# Mutating a nanobody against an SRPBCC family protein

The target is an SRPBCC family protein from an Alphaproteobacteria bacterium.

Target sequence: MHRLLHATAGFVVAAVLSCPAQAAVNDAAANGFSVTETAHIAAGPDKVYAELIAPSHWWSAAHSYSKDAANFSLDAKAGGCWTEKLPDGGAVCHLTVTFVDPGKSLVLHGGLGPLSGLGIAGALTYELKAANGGTDITMTYNVGGYLKDGLAAFAPPVDHVLGEQLARLKARIETGSPETK

Starting nanobody, numbered sequentially along the chain: QVQLQESGGGLVAAGGSLRLSCAASGNLDGGTIMGWYRQAPGKERELVASIYGETGIYYADSVKGRFTISRDNAKNTVYLAMASLKPEDTAVYYCAAFQFGPGGRRLLRRRLRGYWGQGTQVTVSS

Co-folded model of the target and the binder:
């Protein structure tokens, strides 16, 4: 392999200054699944954390009920909500914050999108570590509940959506725009 | 209203290959999860592989490296290419599709719809 160069820990290739976000289904079973997404972001942990808690800047409107990311907000304190405002005065609390350590960690609990209506919920964990002049961010979602034919088939779409959103966070921070190529 | 029809099963010697096909009719949208499940005699039905979009692919550990799931959106068809088959792979293989209804405020609790084929037998002789 290679040899060299660069760049960094625990993955492949090309390197170098701007590693792509990485995604993986860790485990999938009838009663739940676990996915992890990782990225290196070329900014310090305090800046990464500040954008992380502002999902209106980076979360895709395609993965929203209102189709408008400006309706998202996150109250980053224990008991706060990741909220989406809806037309006609409604609102959704997508996730409840269960732990904050500013610049280091954020833990939220809830279902993602349509899974929440089925009684499916999990813990979404963000961990930030200063590394290589920037930040290594790890996002893990461990989810469980009952579904007649099992949850395993839903791991890939959740992995895909979460990986896409982490890549959008990285792009927002590094380029000023969440749009990725 | 979605119907799934599997084909391509049969008897094959250990070490052999088969390709299963699942033709879908009806309205599938791009958010549909397609998968292959199998049920061996006396066992519960288990997920073998699933595909979401073009790159959201999952394989059970027991088949990873030997089976490949793919889809042809123009033909509305999902495939399972099975190689290096073992007697343990003997089962009825089912195609499944899972989709949620449209979003919107009144549809926050969108219904999950699951569709299943009738199954195709794969038998791997030792």
């Amino acid at each position: 392999m290679h040899r060299l160069l660069h760049a960094t820990a625990g993955f492949v290739v090309a390197a170098v200054l701007s590693c792509p976000a990485q995604a993986a289904v860790n485990d999938a079973a009838a009663n739940g699944f676990s996915v992890t997404e990782t990225a290196h972001i070329a900014a310090g942990p305090d800046k990464v954390y500040a954008e992380l808690i502002a999902p209106s800047h980076w979360w895709s409107a395609a993965h929203s009920y209102s189709k408008d990311a400006a309706n998202f907000s996150l109250d980053a304190k224990a008991g706060g909500c990741w909220t989406e405002k809806l037309p006609d005065g409604g609102a959704v609390c997508h996730l409840t914050v269960t732990f904050v350590d500013p610049g280091k960690s954020l833990v939220l609990h809830g279902g993602l999108g349509p899974l929440s209506g089925l009684g499916i919920a999990g813990a979404l964990t963000y961990e930030l570590k200063a590394a290589n002049g920037g930040t290594d961010i790890t996002m893990t979602y461990n989810v469980g509940g009952y579904l007649k034919d099992g949850l395993a088939a839903f791991a890939p779409p959740v992995d895909h959506v979460l990986g896409e959103q982490l890549a959008r966070l990285k792009a927002r921070i590094e380029t000023g725009s969440p749009e990725t190529k | 209203q979605v119907q799934l029809q599997e084909s391509g099963g049969g008897l094959v010697a250990a070490g052999g290959s088969l390709r299963l096909s699942c033709a879908a009719s009806g309205n599938l949208d791009g958010g549909t999860i397609m998968g292959w499940y199998r049920q061996a005699p006396g066992k519960e039905r288990e997920l073998v592989a699933s595909i979401y979009g073009e790159t959201g692919i999952y394989y059970a550990d027991s088949v990873k490296g030997r089976f490949t799931i793919s889809r042809d959106n123009a033909k509305n068809t999902v495939y399972l290419a099975m190689a290096s088959l073992k007697p343990e792979d003997t089962a009825v293989y089912y195609c499944a599709a899972f989709q949620f209804g449209p979003g919107g405020r009144r549809l926050l609790r969108r219904r999950l719809r699951g569709y299943w084929g009738q199954g195709t037998q794969v038998t791997v002789s030792s």

All structures and binding effects here come from computation, not from experiment.

## Contacts from CDR2 and CDR3

The starting nanobody is our baseline. Its Y58 rests on target V25, A28 and P156, and its L112 sits against target L118, L147 and F154. Compare it with a mutant carrying Y58->P and L112->F: which is predicted to bind more tightly?

The baseline, by far. The mutant finds no reliable placement on the target. Proline may disturb the strand at 58, or phenylalanine may crowd the patch at 112.

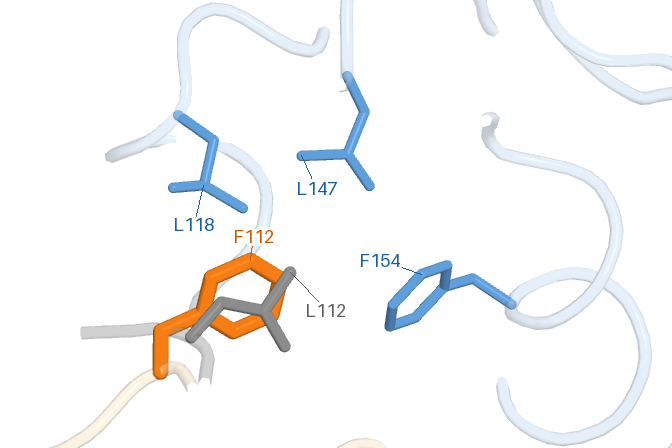
L112->F overlaid on the baseline's pose near target L118, L147 and F154, with the old side chain gray, the new one orange and target residues blue. Here and below, any dashes link polar atoms that lie close in one sampled model; the text follows the consensus of the predictions, so the two can differ.

Binder S50 lies against target A153, while binder R110 has no lasting contact. After S50->N and R110->F, should the nanobody bind more or less avidly?

Much less avidly, the prediction says. N50 hydrogen-bonds to the backbone of target A153 and touches P156, and F110 reaches target Y65 and P114, but binder L47 loses A153. New contacts do not guarantee a gain: perhaps the larger residue at 50 unsettles a close fit.

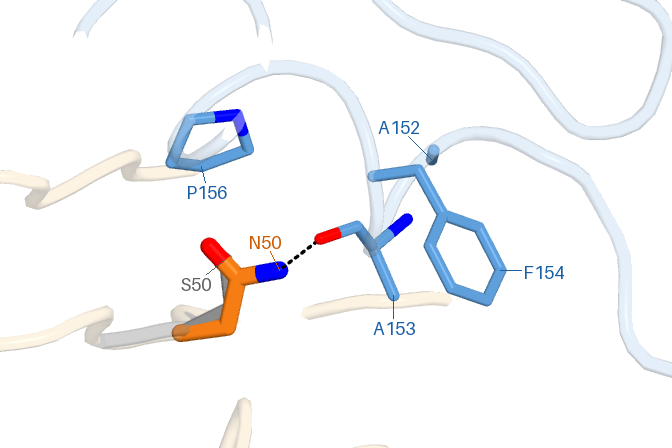
S50->N beside target A152, A153, F154 and P156.

Binder L108 touches target Y65 and V92, and R110 again starts without a partner. True or false: L108->Y with R110->P would boost predicted affinity?

True, it goes up, and this mutant becomes the baseline. Y108 lies on target L86 and P87, P110 meets target Y65 and P114, and binder R109 also gains Y65, though a few contacts elsewhere lapse. Proline may stiffen CDR3 while offering a nonpolar ring to the target's rings, but the two mutations share the credit.

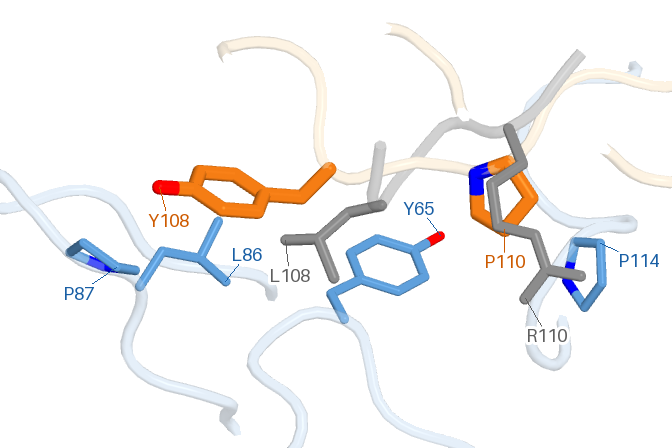
L108->Y and R110->P with target Y65, L86, P87 and P114, the old binder overlaid on the new pose.

## Around target A153, F154 and P156

Binder I33 nestles against target A153, F154 and P157. Binder Y58 touches target A28 and P156 and now hydrogen-bonds to the A28 backbone. Which is expected to hold on more tightly, the baseline or a mutant with I33->F and Y58->W?

The baseline, by a wide margin. No convincing complex emerges for the mutant. Both side chains grow, so crowding is a plausible cause.

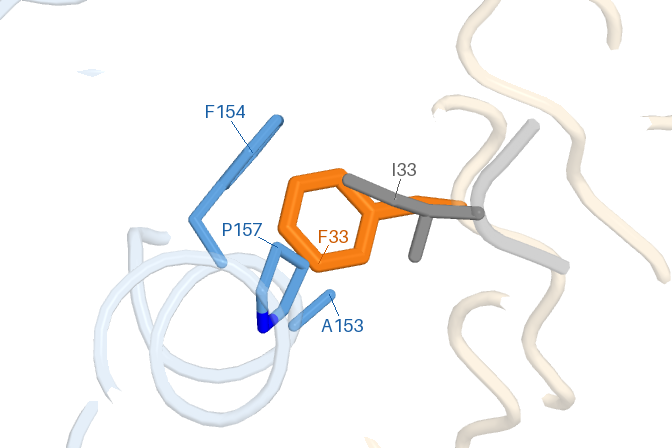
I33->F overlaid on the baseline's pose near target A153, F154 and P157.

Binder S50 touches target A153, and binder G56 only grazes target P156. Do S50->D and G56->D make modelled binding more or less avid?

Far less avid, it seems, with no dependable pose. Aspartate gives up water at a high cost, and these nonpolar target residues probably offer its charge little in return.

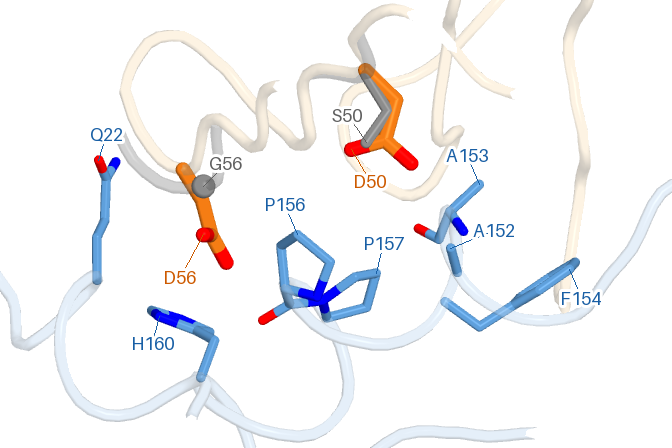
S50->D and G56->D overlaid on the baseline's pose, near target residues including A153, P156 and H160.

Consider binder S50, on target A153, together with binder L112, on target L118, L147 and F154. True or false: S50->R and L112->P would raise affinity?

False; predicted affinity falls steeply, and the mutant has no well-defined position. Arginine may be too large for the space at 50, while proline would shorten the reach of 112 and constrain its backbone.

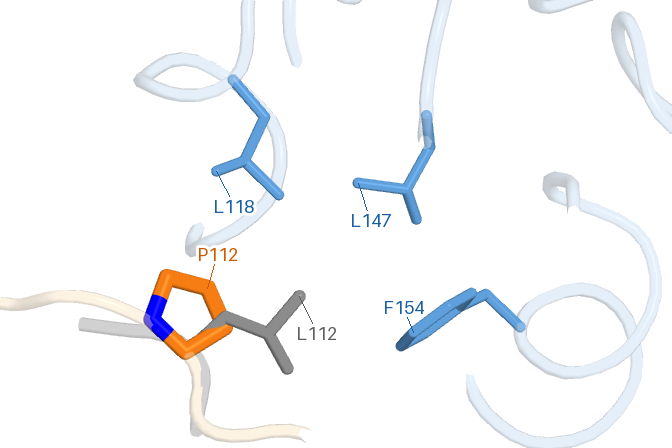
L112->P overlaid on the baseline's pose near target L118, L147 and F154.

Binder T55 makes no stable contact, and its neighbor G56 just brushes target P156. Between the baseline and a mutant with T55->S and G56->S, which is predicted to bind more tightly?

The mutant, which becomes the baseline. S55 still has no partner, but S56 settles against target P156. A small side chain may fill a gap that glycine leaves, though position 55 could also help by shaping the turn.

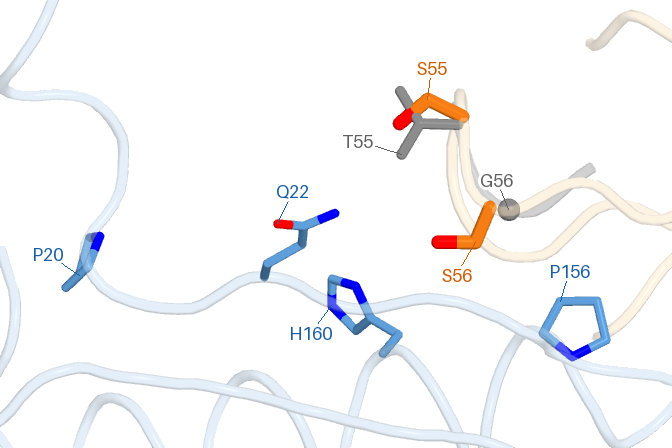
T55->S and G56->S near target P20, Q22, P156 and H160.

Binder S50 still meets target A153, and binder L112 still meets target L118, L147 and F154. After S50->D and L112->F, is binding expected to be more or less avid?

Much less avid in the model, and the nanobody docks differently. D50 hydrogen-bonds to target H160, while F112 keeps the leucine's partners and adds target P114, L115 and V158. These contacts belong to another arrangement, which suggests that the original one cannot accommodate one or both mutations.

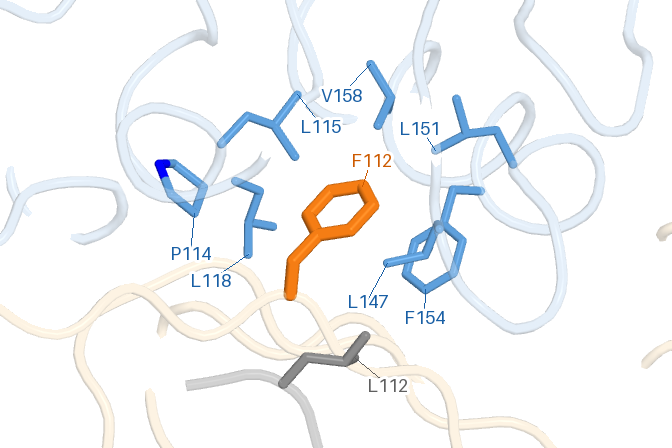
L112->F among target residues including P114, L115, L118, L147, F154 and V158.

## The edges of the interface

Neither R106 nor G114 in the binder's CDR3 keeps a contact with the target. True or false: R106->S and G114->S would strengthen predicted binding?

False; it stays about level, and the baseline is kept. S106 remains free and S114 skims target D149. Binder S50 and S56 gain hydrogen bonds and F98 gains target A153, while binder R109 and P110 lose target Y65. These shifts may offset one another, or simply matter little.

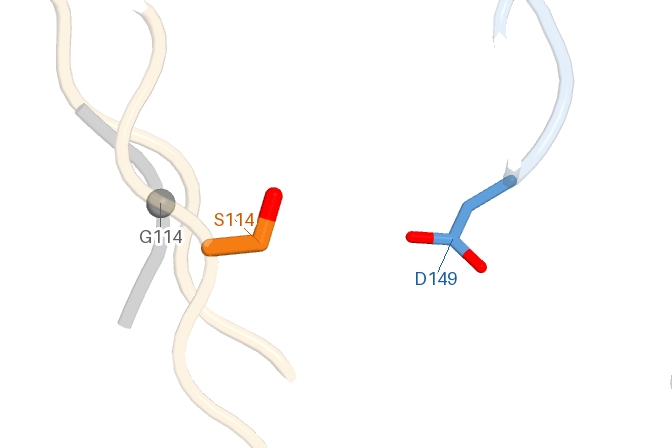
G114->S beside target D149.

Binder G31 has no regular partner, whereas binder Y58 touches target P156 and A28 and bonds to the A28 backbone. Which should bind more tightly, the baseline or a mutant with G31->D and Y58->N?

Neither; they look equivalent in the prediction, so the baseline stands. D31 makes no lasting contact. N58 keeps target P156 and hydrogen-bonds to the backbone of target A152 instead. Binder S50 gains a bond to the target A153 backbone, and binder I33 loses A153. One backbone bond apparently can stand in for another.

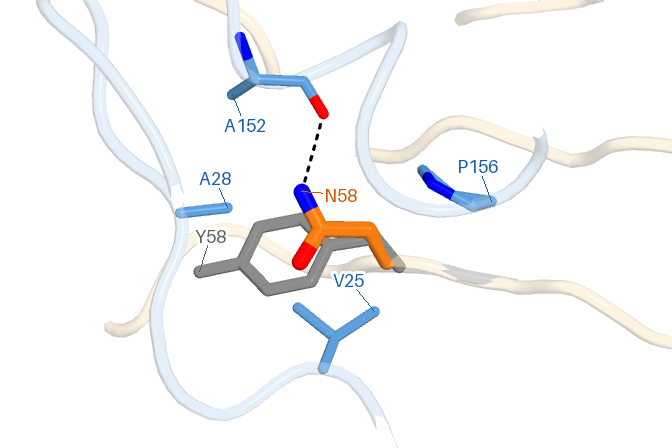
Y58->N with target V25, A28, A152 and P156.

Now pair Y58->N, which again removes the ring from target A28 and P156, with G114->S at a binder position lacking steady contact. Is the nanobody predicted to bind more or less avidly?

Apparently neither, and the baseline stays. N58 again touches target P156 and bonds to the A152 backbone, binder S50 again bonds to target A153, and S114 finds no partner. The repeat suggests that position 58 can do without an aromatic ring.

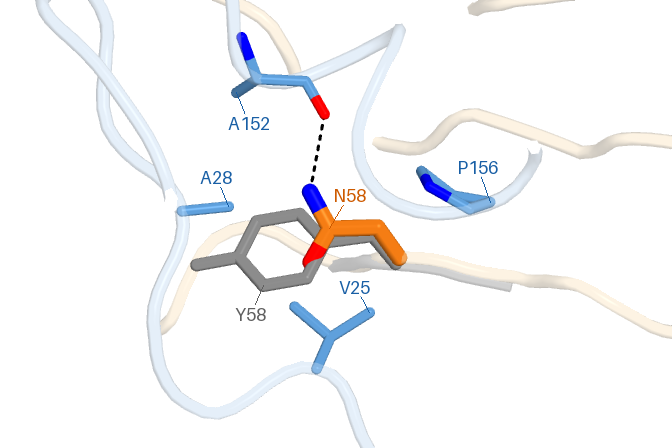
Y58->N, in the mutant that also carries G114->S, near target V25, A28, A152 and P156.

## CDR3 and its neighbors

Binder F98 presses on target F154, and binder R109 leans on target Y65. True or false: F98->G and R109->K would improve affinity?

False; computed affinity drops sharply. Neither new residue holds a contact, and binder I33 loses target A153. Glycine probably leaves a cavity beside F154. That seems the likelier cause, since an earlier mutant loses the contact from 109 to Y65 without an overall cost.

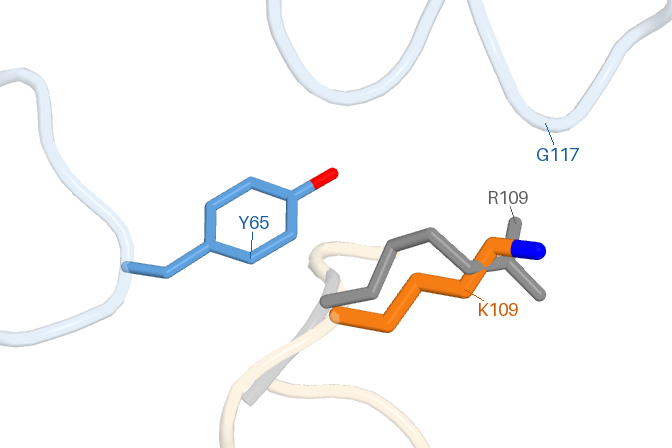
R109->K near target Y65 and G117.

Binder F100 covers target P114 and F154, close to binder L112 on target L118, L147 and F154. Compare the baseline with a mutant carrying F100->L and L112->N: which has the tighter predicted binding?

The baseline does. L100 keeps both partners, but N112 only grazes target L147 and F154. Binder S56 and F98 gain contacts, while the CDR3 tip loses some with target P87 and Y65. A polar amide probably suits this greasy patch poorly, although the smaller residue at 100 may contribute.

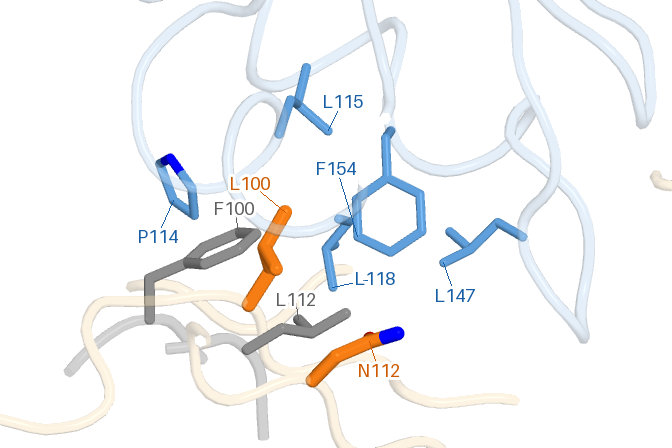
F100->L and L112->N with target P114, L115, L118, L147 and F154.

Binder S56 touches target P156, and binder Y108 spreads over target Y65, L86 and P87. With S56->N and Y108->G, should binding be more or less avid?

Neither, it appears; modelled binding is about unchanged, and the baseline remains. G108 loses the tyrosine's contacts, while N56 keeps target P156 and adds a hydrogen bond to H160. Either that gain offsets the loss, or Y108 matters less than its contacts suggest.

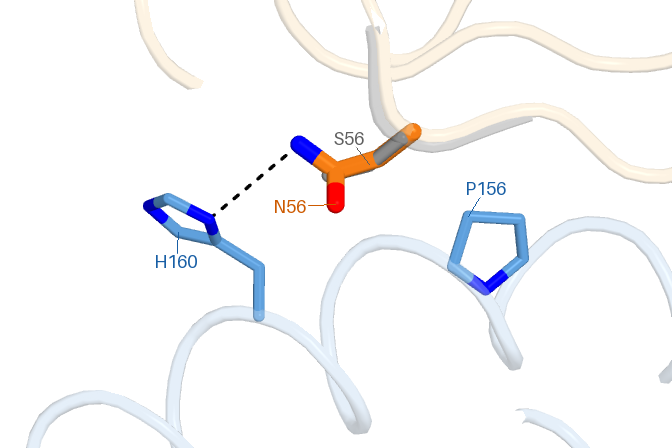
S56->N beside target P156 and H160.

Binder F98 meets target F154, and binder P110 meets target Y65 and P114. True or false: F98->V and P110->I would lift predicted affinity?

False; it goes down a long way. V98 still touches target F154, but I110 has no stable contact. Binder Y108 loses target P87, R109 loses Y65, and Y58 loses its bond to A28. Proline may be what holds the loop in shape, and valine may fill the space at 98 poorly.

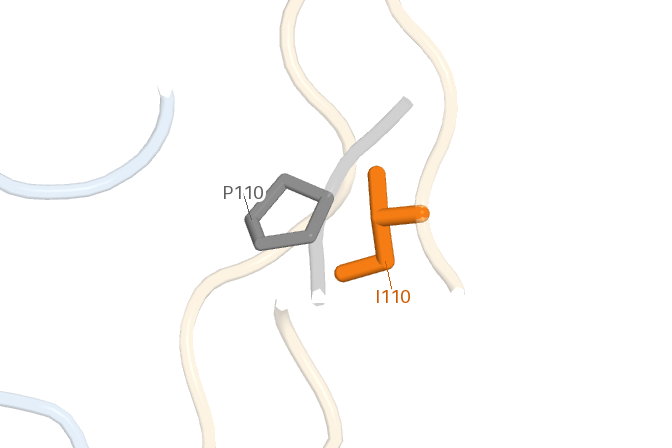
P110->I, with the old binder overlaid on the new pose and no target residue near enough to draw.

## The rim around position 58

Binder Y58 lies on target A28 and P156, with its bond to the A28 backbone, and binder Y108 lies on target Y65, L86 and P87. Which is expected to bind more tightly, the baseline or a mutant with Y58->E and Y108->H?

The baseline. The mutant's pose shifts, leaving E58 against target H160 and near the like-charged D159, while H108 scarcely reaches target Y65. Binder Y37 and L47 gain contacts, but I33 loses target A153 and F154, and binder R45 loses its salt bridge to target D149. Charge repulsion and the disturbed center may both contribute.

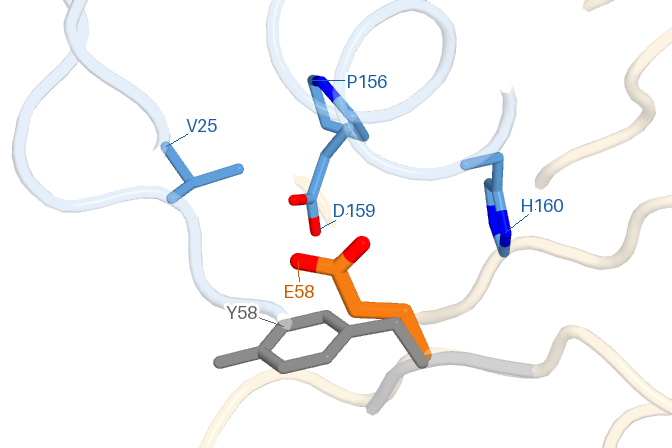
Y58->E near target V25, P156, D159 and H160, the old binder overlaid on the new pose.

Binder S56 and Y58 both touch target P156, and Y58 also holds target A28. After S56->Y and Y58->K, is predicted binding more or less avid?

Far less avid, it seems, and in a different pose. K58 forms a salt bridge with target D159 and touches H160, while Y56 lies along target H160, G163 and E164. Both have left P156, and the new charge pair probably cannot repay the loss of the original fit.

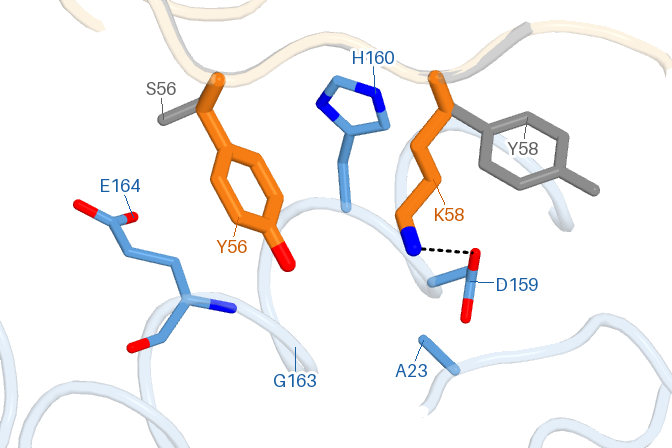
S56->Y and Y58->K near target residues including D159, H160, G163 and E164, the old binder overlaid on the new pose.

## What this target wants from a binder

The best design carries L108->Y, R110->P, T55->S and G56->S. It is predicted to bind better than the start, with a confidently modelled interface.

Its sequence: QVQLQESGGGLVAAGGSLRLSCAASGNLDGGTIMGWYRQAPGKERELVASIYGESSIYYADSVKGRFTISRDNAKNTVYLAMASLKPEDTAVYYCAAFQFGPGGRRLYRPRLRGYWGQGTQVTVSS

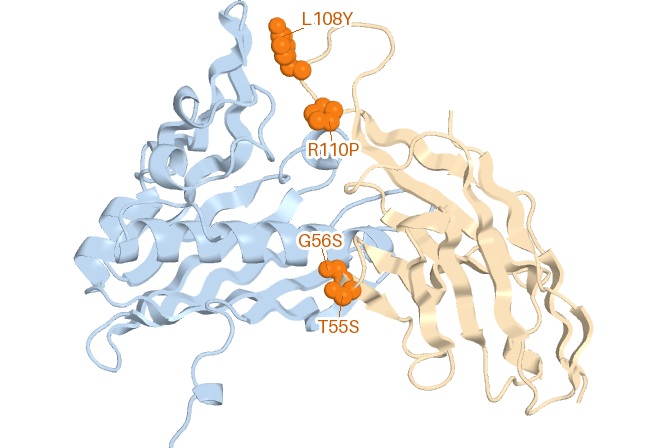
The whole final complex, with the target pale blue, the binder pale orange and the side chains that differ from the start as orange spheres.

The predictions favor a close nonpolar fit around target A153, F154 and P157 and the nearby L118 and L147. On the binder, that means isoleucine at 33, phenylalanine at 98 and 100, leucine at 112 and a small serine at 50. In the framework, binder L47 covers target A152 and A153, and R45 pairs with target D149, though neither is mutated here.

In CDR3, they favor binder P110 against target Y65 and P114, together with Y108 on target L86 and P87. In CDR2, they favor uncharged residues around target P156: Y52, serine or perhaps asparagine at 56, and tyrosine or asparagine at 58, each able to bond to the target's backbone. Binder positions 31, 106 and 114 look tolerant of the changes tried.

The predictions argue against enlarging or charging binder position 50, shrinking 98, replacing L112, or putting a charge at 58. Because every mutant changes two residues, these warnings are inferences from pairs. Across them, extra contacts count for little when the original pose is lost.